# Substitutions in a minibinder against acetyl-CoA carboxylase

A tyrosine sits on a loop of this Lactobacillaceae acetyl-CoA carboxylase, with an aspartate close by on either side. That loop and the neighboring strands formed the site for a 92-residue minibinder. All structures and binding effects described here are computed estimates that would need confirming by experiment.

Target sequence: MNNDLKLITTRLDAGFKRQDQVRYQVVIANDPYDQTYNFFLNYQHRNRRLKSHPLHSVRNYSLTYLERLIQGLRAHTQLSFEFVGFTGQRWPTSQRRIQSRRLNDE

Starting binder: MSLLEKLIEALKEAEAKQKAAGNPNIKIDGDTLIFKVPPEVAQQFKDNLDVNVSYSGLVVVNPDKLSEKQLRALAKMLRENGVDIPAELAAQ

The predicted pose of the binder on its target:
């Protein structure tokens, strides 16, 4: 397991607790200013403010690398993923559009 | 036009102005706002709003998940940090 994936999964497991009425989601945000990919564990208890825990900032700024990292993370967790800052981009290997929150909120 | 719609349009105009000036630190990606500030400023956004904040000061917010009170707070805090948002959007 590479170091980025190990950090993300370790921190994800530390922050995730199965609880009634709590929605968990992994958010991946593109930081074009520092050229990093930023991972968050977001959760929201019903009728409460959204809480966000930063998991890791990936410094390898390659979509090919990110695609492989996401494949590894999807093998580890059943949580939904949301990608922010990737509008109009496609995964290099699969050629699928990178999902945005609004397009996948059905 | 709703407060949300007015704020989104104002943010798109602010982004365009920053790009023209050559110093962008704010981006609208679809209907999501992404901006970069010093980490201590980003923490102020996190303390007052439903936002994601990275260790390095990236702030990510989905304005359509904010209440009108939170939208006005967002507009106010952005203005305090130099984003050209009309003052009426920040008014309580």
């Amino acid at each position: 397991m590479n170091n980025d994936l190990k950090l993300i999964t370790t921190r994800l497991d530390a922050g995730f607790k199965r609880q009634d009425q709590v929605r968990y989601q992994v958010v991946i945000a593109n930081d074009p200013y520092d050229q990093t990919y930023n991972f968050f564990l977001n959760y929201q208890h019903r009728n409460r403010r959204l809480k966000s825990h930063p998991l890791h900032s990936v410094r390898n700024y390659s979509l090919t690398y990110l695609e492989r990292l996401i494949q590894g993370l999807r093998a580890h967790t059943q949580l939904s993923f949301e990608f922010v800052g990737f509008t109009g981009q496609r995964w290099p290997t699969s050629q699928r559009r990178i999902q945005s929150r609004r397009l996948n909120d059905e | 036009m709703s407060l949300l719609e007015k704020l989104i349009e104002a943010l798109k105009e602010a982004e365009a102005k920053q790009k023209a000036a050559g110093n962008p630190n704010i981006k609208i990606d679809g209907d999501t706002l992404i901006f970069k500030v010093p980490p201590e400023v980003a923490q102020q956004f996190k303390d007052n709003l439903d936002v994601n904040v990275s260790y390095s000061g990236l702030v990510v917010v989905n304005p359509d998940k904010l209440s009108e009170k939170q939208l006005r707070a967002l507009a106010k805090m952005l203005r305090e940090n130099g984003v050209d948002i009309p003052a009426e959007l920040a008014a309580q």

In the starting model, the binder's strands lay against target Y33, F40 and V84, while its second helix and the following loop met target R49. Each trial altered the parent, meaning the best design up to that point.

## Trial 1: V51F/D64Y

Two binder loop residues became aromatic: V51, which grazed target S52, and D64, which had no lasting contact. In silico, the variant's affinity declined relative to the parent.

Neither ring gained a partner. Target R49 lost its backbone hydrogen bonds from binder K46 and D47 and its packing with binder D50. Bulk at position 51 may have displaced this segment, although D64Y could also have contributed.

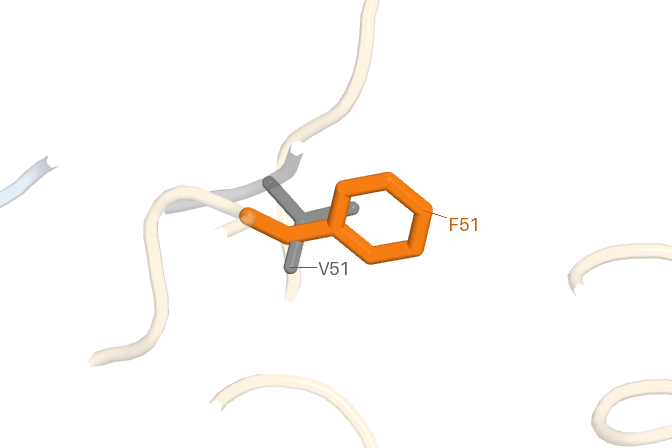
V51F, with the old side chain gray and the new one orange; target residues, blue in other close-ups, are too distant to appear. Here and below, any dashes link polar atoms that lie close in one sampled model; the text counts only contacts that most of the models share.

## Trial 2: P24I/I34W

Binder P24 lay in a loop brushing target Y33, and I34, on the second strand, packed against target V84. With P24I/I34W, predicted affinity fell sharply.

The variant could not be placed reliably on the target, leaving no contacts to interpret. Tryptophan may have been too large, or the loop may have needed the rigidity of proline.

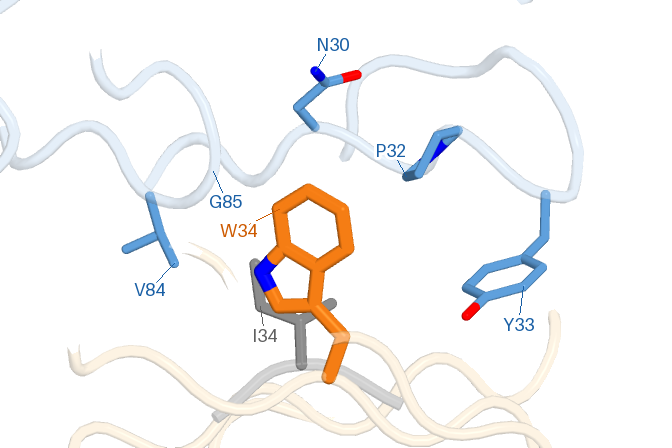
I34W with target residues including P32, Y33 and V84.

## Trial 3: K36L/Y55V

On the binder's second strand, K36 formed salt bridges with target D31 and D34 and packed against Y33. Binder loop residue Y55 rested on target P54 and hydrogen-bonded to its backbone. In simulations of the complex, K36L/Y55V was predicted to bind far less favorably than the parent.

L36 still met target Y33 but could not pair with the aspartates, and V55 lost hold of P54. New salt bridges elsewhere, to target R101 and E82, apparently did not compensate.

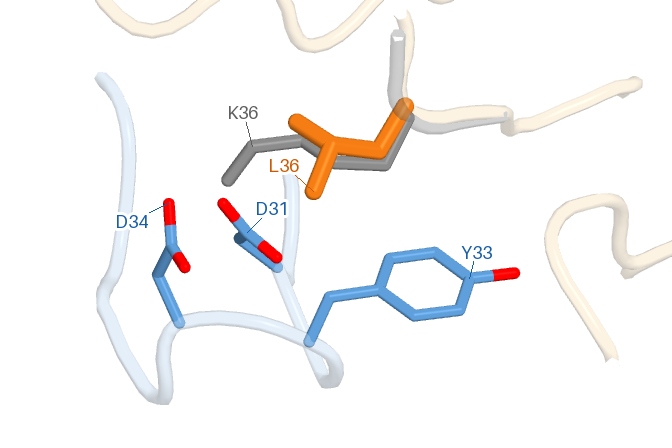
K36L with target D31, Y33 and D34.

## Trial 4: K46E/S54Y

Binder K46, in the second helix, hydrogen-bonded to target R49 and S52, while S54, on the third strand, lay against target F40. Introducing K46E/S54Y greatly decreased predicted affinity.

No dependable binding arrangement emerged. The charge reversal and crowding of the tyrosine against target F40 are both plausible causes, which this trial could not separate.

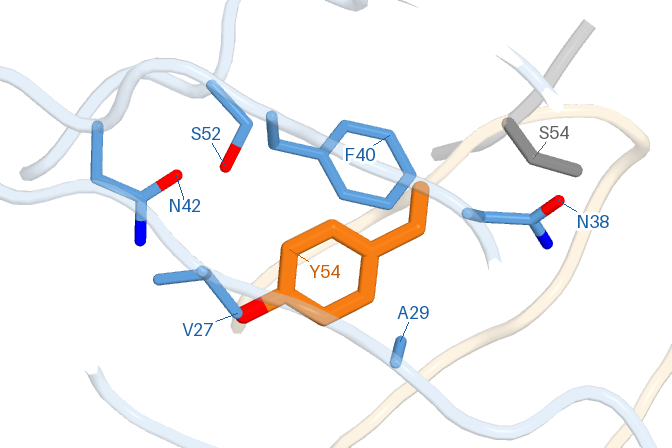
S54Y with target residues including N38, F40 and N42.

## Trial 5: D50N/L58F

Binder loop residue D50 packed against target R49 and L50, forming a salt bridge with the arginine. L58, on the binder's fourth strand, contacted target D31 and Y33. In the double mutant, computed binding was much diminished.

N50 kept the packing and a hydrogen bond to the target L50 backbone but, being neutral, lost the salt bridge. F58 additionally reached target A29, while binder K36 lost its bridge to target D31. Either lost charge pair may have mattered.

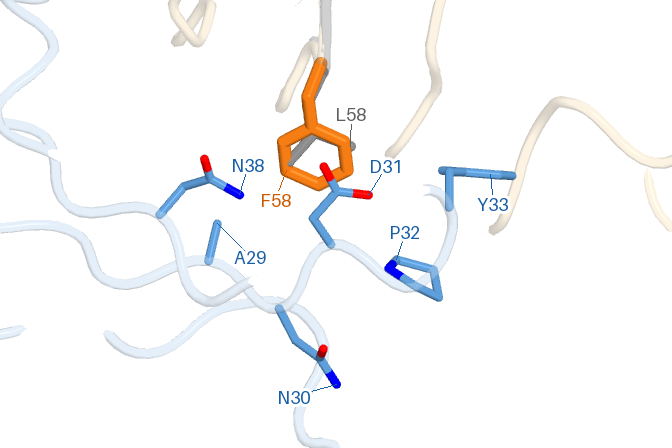
L58F with target residues including A29, D31 and Y33.

## Trial 6: V51H

Binder V51, in marginal contact with target S52, was replaced by histidine. In silico, affinity dropped below that of the parent.

H51 remained peripheral. Binder D50 gained packing against target K51, but binder K46, D47 and L49 lost their backbone hydrogen bonds to target R49. The resemblance to trial 1 suggests that a ring here disturbs the neighboring backbone.

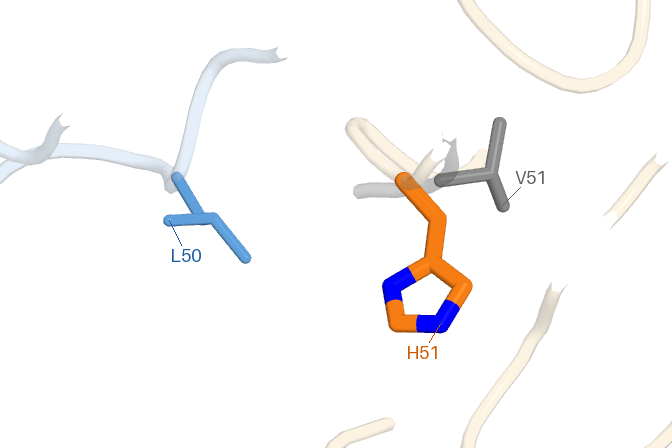
V51H with target L50.

## Trial 7: L58F

Binder L58, lying against target D31 and Y33, was changed on its own. With this substitution, modelled affinity fell.

F58 added contacts with target A29 and N38, yet binder K36 again lost its bridge to target D31, and binder D47 its bond to target R49. The ring seems to have gained packing at the expense of a charge pair. The steeper decline in trial 5 suggests that D50N carried a further cost.

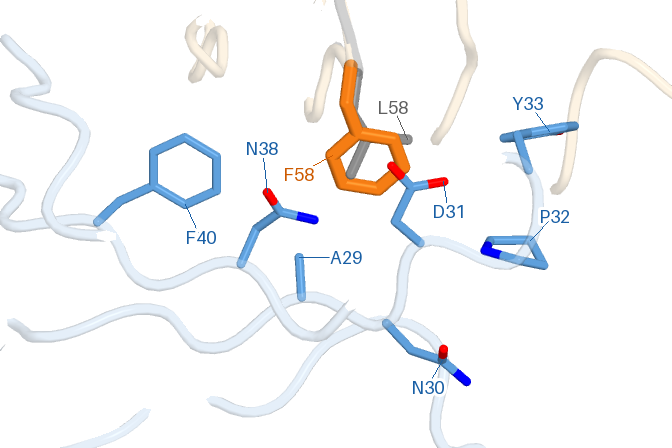
L58F with target residues including A29, D31, Y33 and N38.

## Trial 8: N25S/N62M

Both substitutions fell in binder loops, where N25 only brushed target Y33 and N62 had no stable partner. In simulations, the variant was predicted to bind more favorably than the parent, and both substitutions were carried forward.

S25 made a backbone hydrogen bond to target Y33, as did binder I34, and M62 packed against target V27. Binder D64 also paired with target R101. These gains apparently outweighed the loss of backbone bonds from binder I26, K46 and D47. Serine may have let its loop settle, and flexible methionine suits a nonpolar neighbor, but neither can be credited alone.

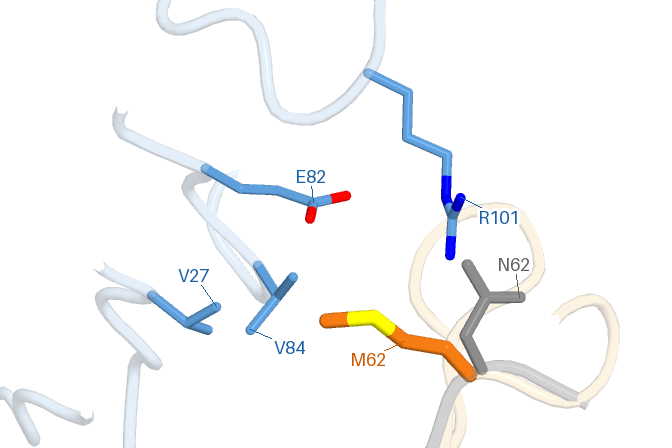
N62M with target V27, E82, V84 and R101.

## Trial 9: F35M

Binder F35, on the second strand, made only glancing contact with target Y33. Introducing F35M greatly decreased predicted affinity.

M35 had no persistent contact. Binder I34 lost its backbone bond to target Y33, and binder L58 its packing against target Y33 and N38. The phenylalanine may have braced these strands from within the binder.

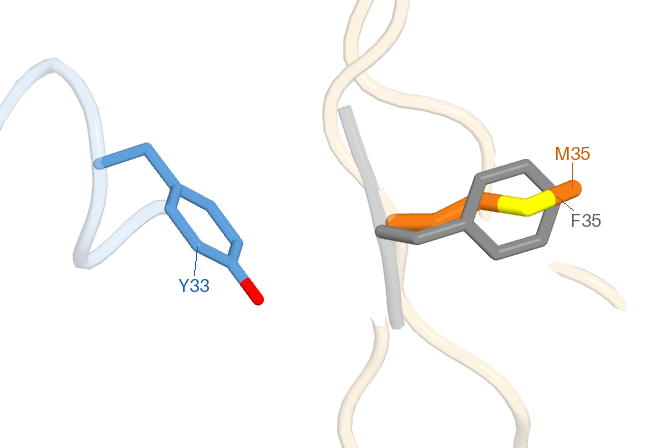
F35M with target Y33.

## Trial 10: Y55F

This substitution removed the hydroxyl from binder Y55, which rested on target P54. Computed binding was essentially preserved, and the parent was retained.

F55 packed against the same proline. The ring therefore seemed sufficient for a contact that valine had not maintained in trial 3.

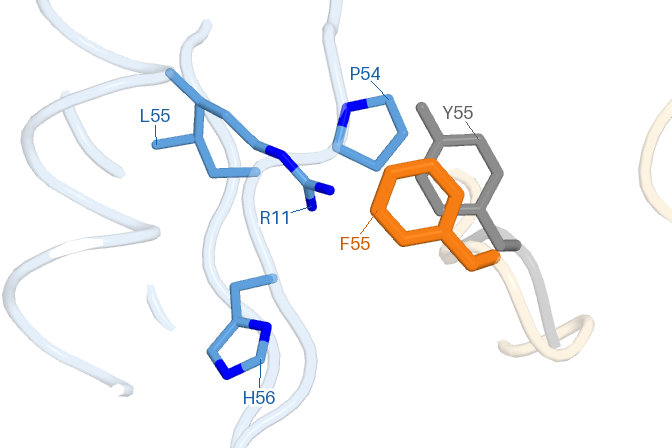
Y55F with target R11, P54, L55 and H56.

## Trial 11: K36G

Glycine replaced binder K36, which bridged target D31 and D34 and lay against Y33. In silico, affinity declined steeply relative to the parent.

G36 kept none of these contacts, and binder S25, I34 and L58 also lost theirs with target Y33. Lysine probably suits this loop because its hydrocarbon stem can meet the ring while its charged tip reaches the acids. Glycine may also have loosened the strand.

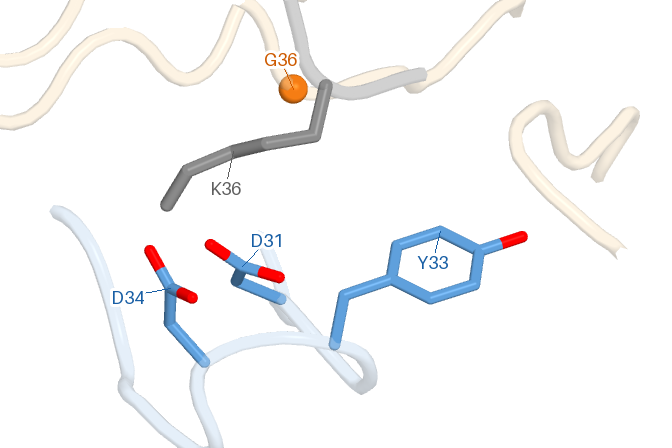
K36G with target D31, Y33 and D34.

## Trial 12: L49M

Binder loop residue L49 had no sustained target contact in this parent. When it became methionine, predicted affinity held about steady, and the parent was kept.

M49 merely grazed target R49, consistent with an exchange of similar nonpolar side chains at the margin of the interface.

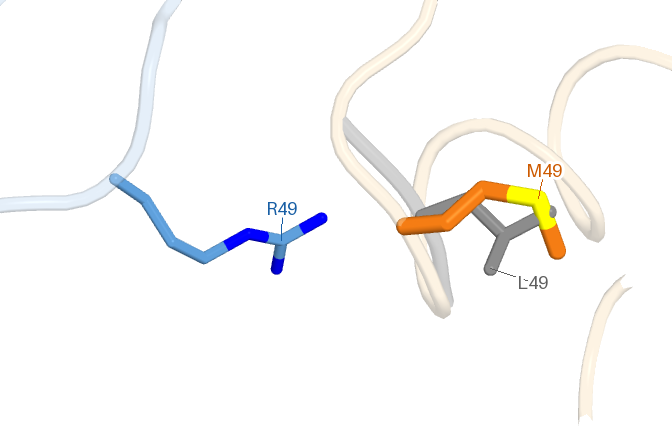
L49M with target R49.

## Trial 13: K27F/D29N

On the binder's first strand, K27 lightly touched target Y33 and G85, while D29 hydrogen-bonded to target G85 and T87. In simulations, K27F/D29N was computed to bind far less favorably than the parent.

F27 packed against target P32 and Y33, but binder L58 lost contact with that tyrosine. N29 kept its bonds to target T87 and lost the one to the G85 backbone. The new ring may have displaced L58, or the amide may have suited the backbone less well than a carboxylate.

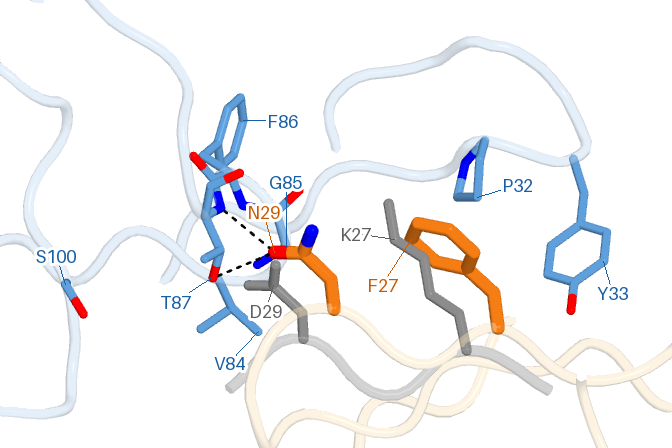
K27F/D29N with target residues including P32, Y33, G85 and T87.

## Trial 14: K46R/L58K

Binder K46 hydrogen-bonded to the backbone of target S52, and L58 packed against target D31, Y33 and N38. Introducing K46R/L58K decreased modelled affinity.

R46 exchanged its bond for a backbone bond to target R49. K58 formed a salt bridge with target D34, while binder K36 lost its bridge to target D31. The lysines may have competed for one acidic patch, although the effect of K46R was not isolated.

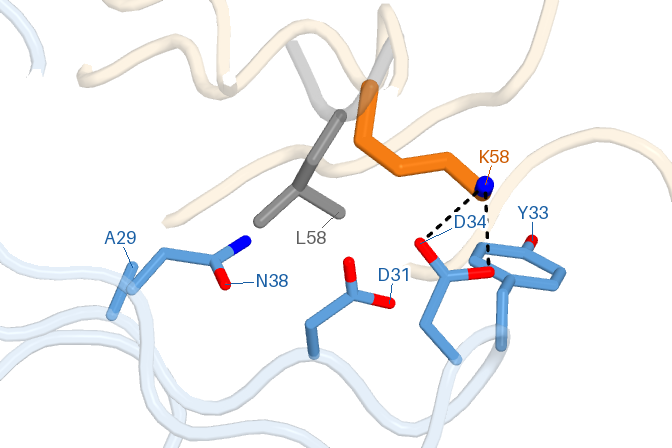
L58K with target residues including D31, Y33 and D34.

## Trial 15: K65R

Binder loop residue K65, which scarcely reached target L50, became arginine. Computed binding was enhanced, and this variant became the parent.

R65 formed a salt bridge with target E82, despite lying near the like charge of target R101. Binder K46 and D47 regained their backbone bonds to target R49, and binder D50 its bond to the target L50 backbone. The longer reach and broad charged group of arginine probably favored the pairing with glutamate.

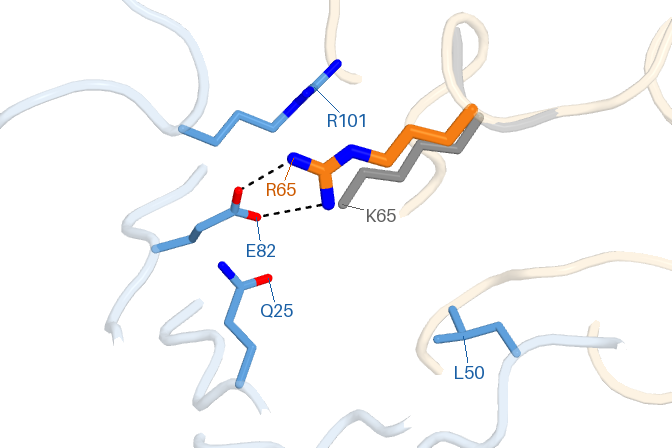
K65R with target Q25, L50, E82 and R101.

## Trial 16: S25N/T32V

Binder S25 made a backbone hydrogen bond to target Y33, and T32, on the second strand, now hydrogen-bonded to target R101. In silico, the affinity of S25N/T32V declined relative to the parent.

N25 kept the backbone bond. V32 packed against target V84 and R101 but had no hydroxyl to offer the arginine, making position 32 the likelier source of the decline.

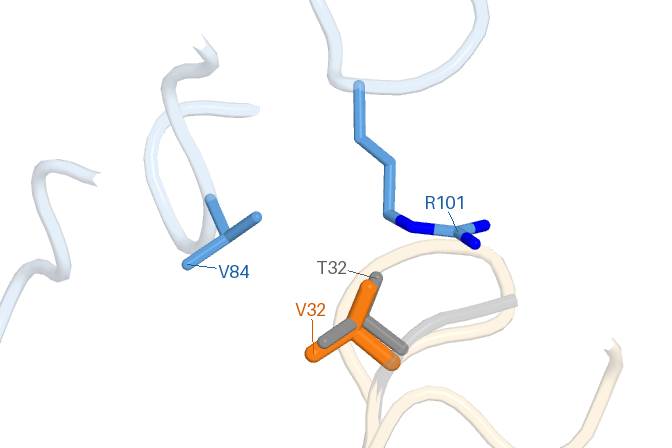
T32V with target V84 and R101.

## Trial 17: K36A/N52Y

Binder K36 engaged target D31, Y33 and D34. N52, on the binder's third strand, lay against target F40 and hydrogen-bonded to N42 and S52. With K36A/N52Y, predicted affinity fell sharply.

A36 retained only the Y33 contact. Y52 spread across target V27, F40, N42, L50 and S52, keeping the bond to N42 but not to S52. As in trials 3 and 11, losing the lysine's salt bridges could account for the result, so the tyrosine's own effect remained unknown.

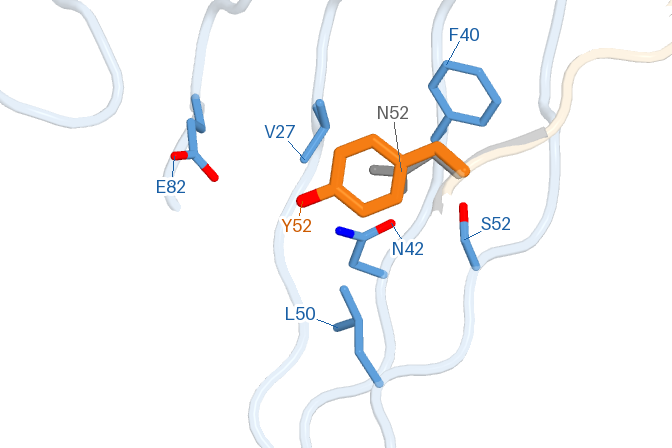
N52Y with target residues including V27, F40, N42 and S52.

## Trial 18: T32V

Binder T32, hydrogen-bonded to target R101, was the only residue changed. In simulations, the variant was predicted to bind less favorably than the parent.

V32 packed against target V84 without bonding to R101, and binder D50 lost its bond to the target L50 backbone. Because valine and threonine are similar in shape, the result points to a contribution from the hydroxyl.

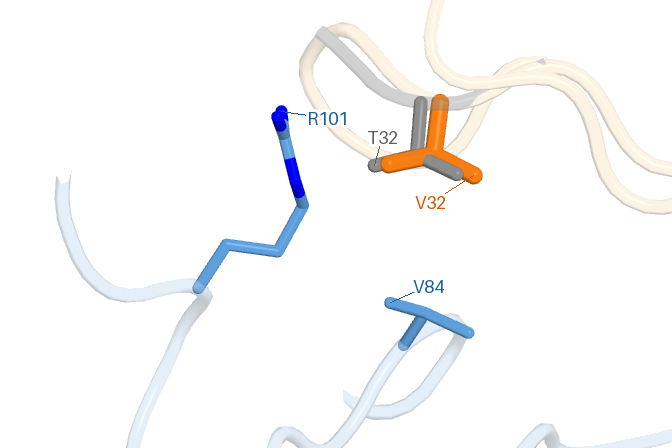
T32V beside target V84 and R101.

## Trial 19: F35M

Binder F35 still only skimmed target Y33 in the parent carrying R65. Introducing F35M into this background greatly decreased predicted affinity.

M35 kept a faint contact with the tyrosine, but binder I34 again lost its backbone bond to it. Binder K46 and D50 also lost bonds to the target backbone. The repeated disturbance supports a structural role for the phenylalanine.

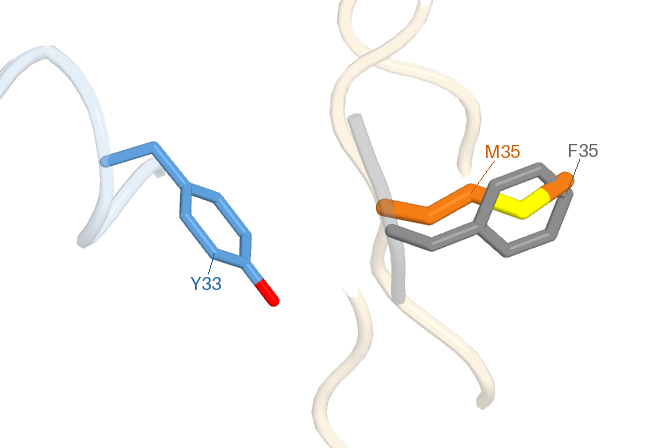
F35M beside target Y33.

## The final design: N25S/N62M/K65R

The best design, reached in trial 15, was predicted to bind far better than the starting binder, and its interface was modelled with confidence.

Final binder: MSLLEKLIEALKEAEAKQKAAGNPSIKIDGDTLIFKVPPEVAQQFKDNLDVNVSYSGLVVVMPDRLSEKQLRALAKMLRENGVDIPAELAAQ

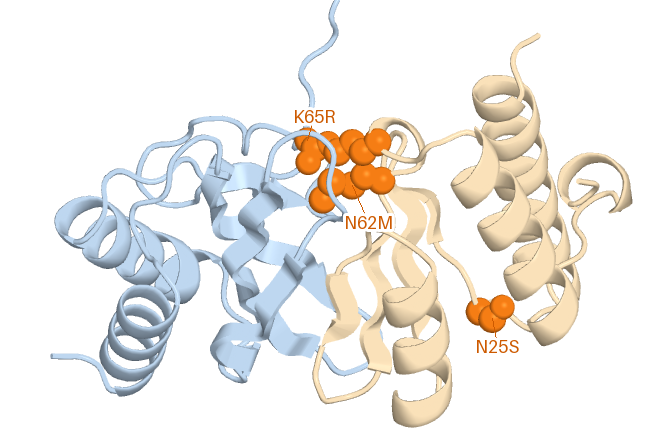
The final complex, with the target pale blue, the binder pale orange and the side chains changed by N25S/N62M/K65R as orange spheres.

## What the predictions favor

At the target's D31, Y33 and D34 loop, the predictions favor lysine at binder position 36, leucine at 58 and backbone hydrogen bonds from S25 and I34, probably supported by phenylalanine at 35. Near target E82 and R101, they favor arginine at binder position 65 and threonine at 32, alongside D64 and M62. The methionine finally packed against target R101, though its benefit was seen only together with S25.

The remaining interface paired binder D29 with target T87, binder D50 and the nearby backbone with target R49, and the compact, polar binder residues N52 and S54 with target F40. At binder position 55, either tyrosine or phenylalanine served against target P54.

The predictions argue against removing the binder's charge at 36, ring at 35 or hydroxyl at 32, and against placing rings at 51 or 58. Large aromatics at 27, 34, 52 and 54, and amides at 29 and 50, fared poorly only in paired substitutions, so the case against them is less certain. Added packing did not improve predicted binding in variants that also lost an existing salt bridge.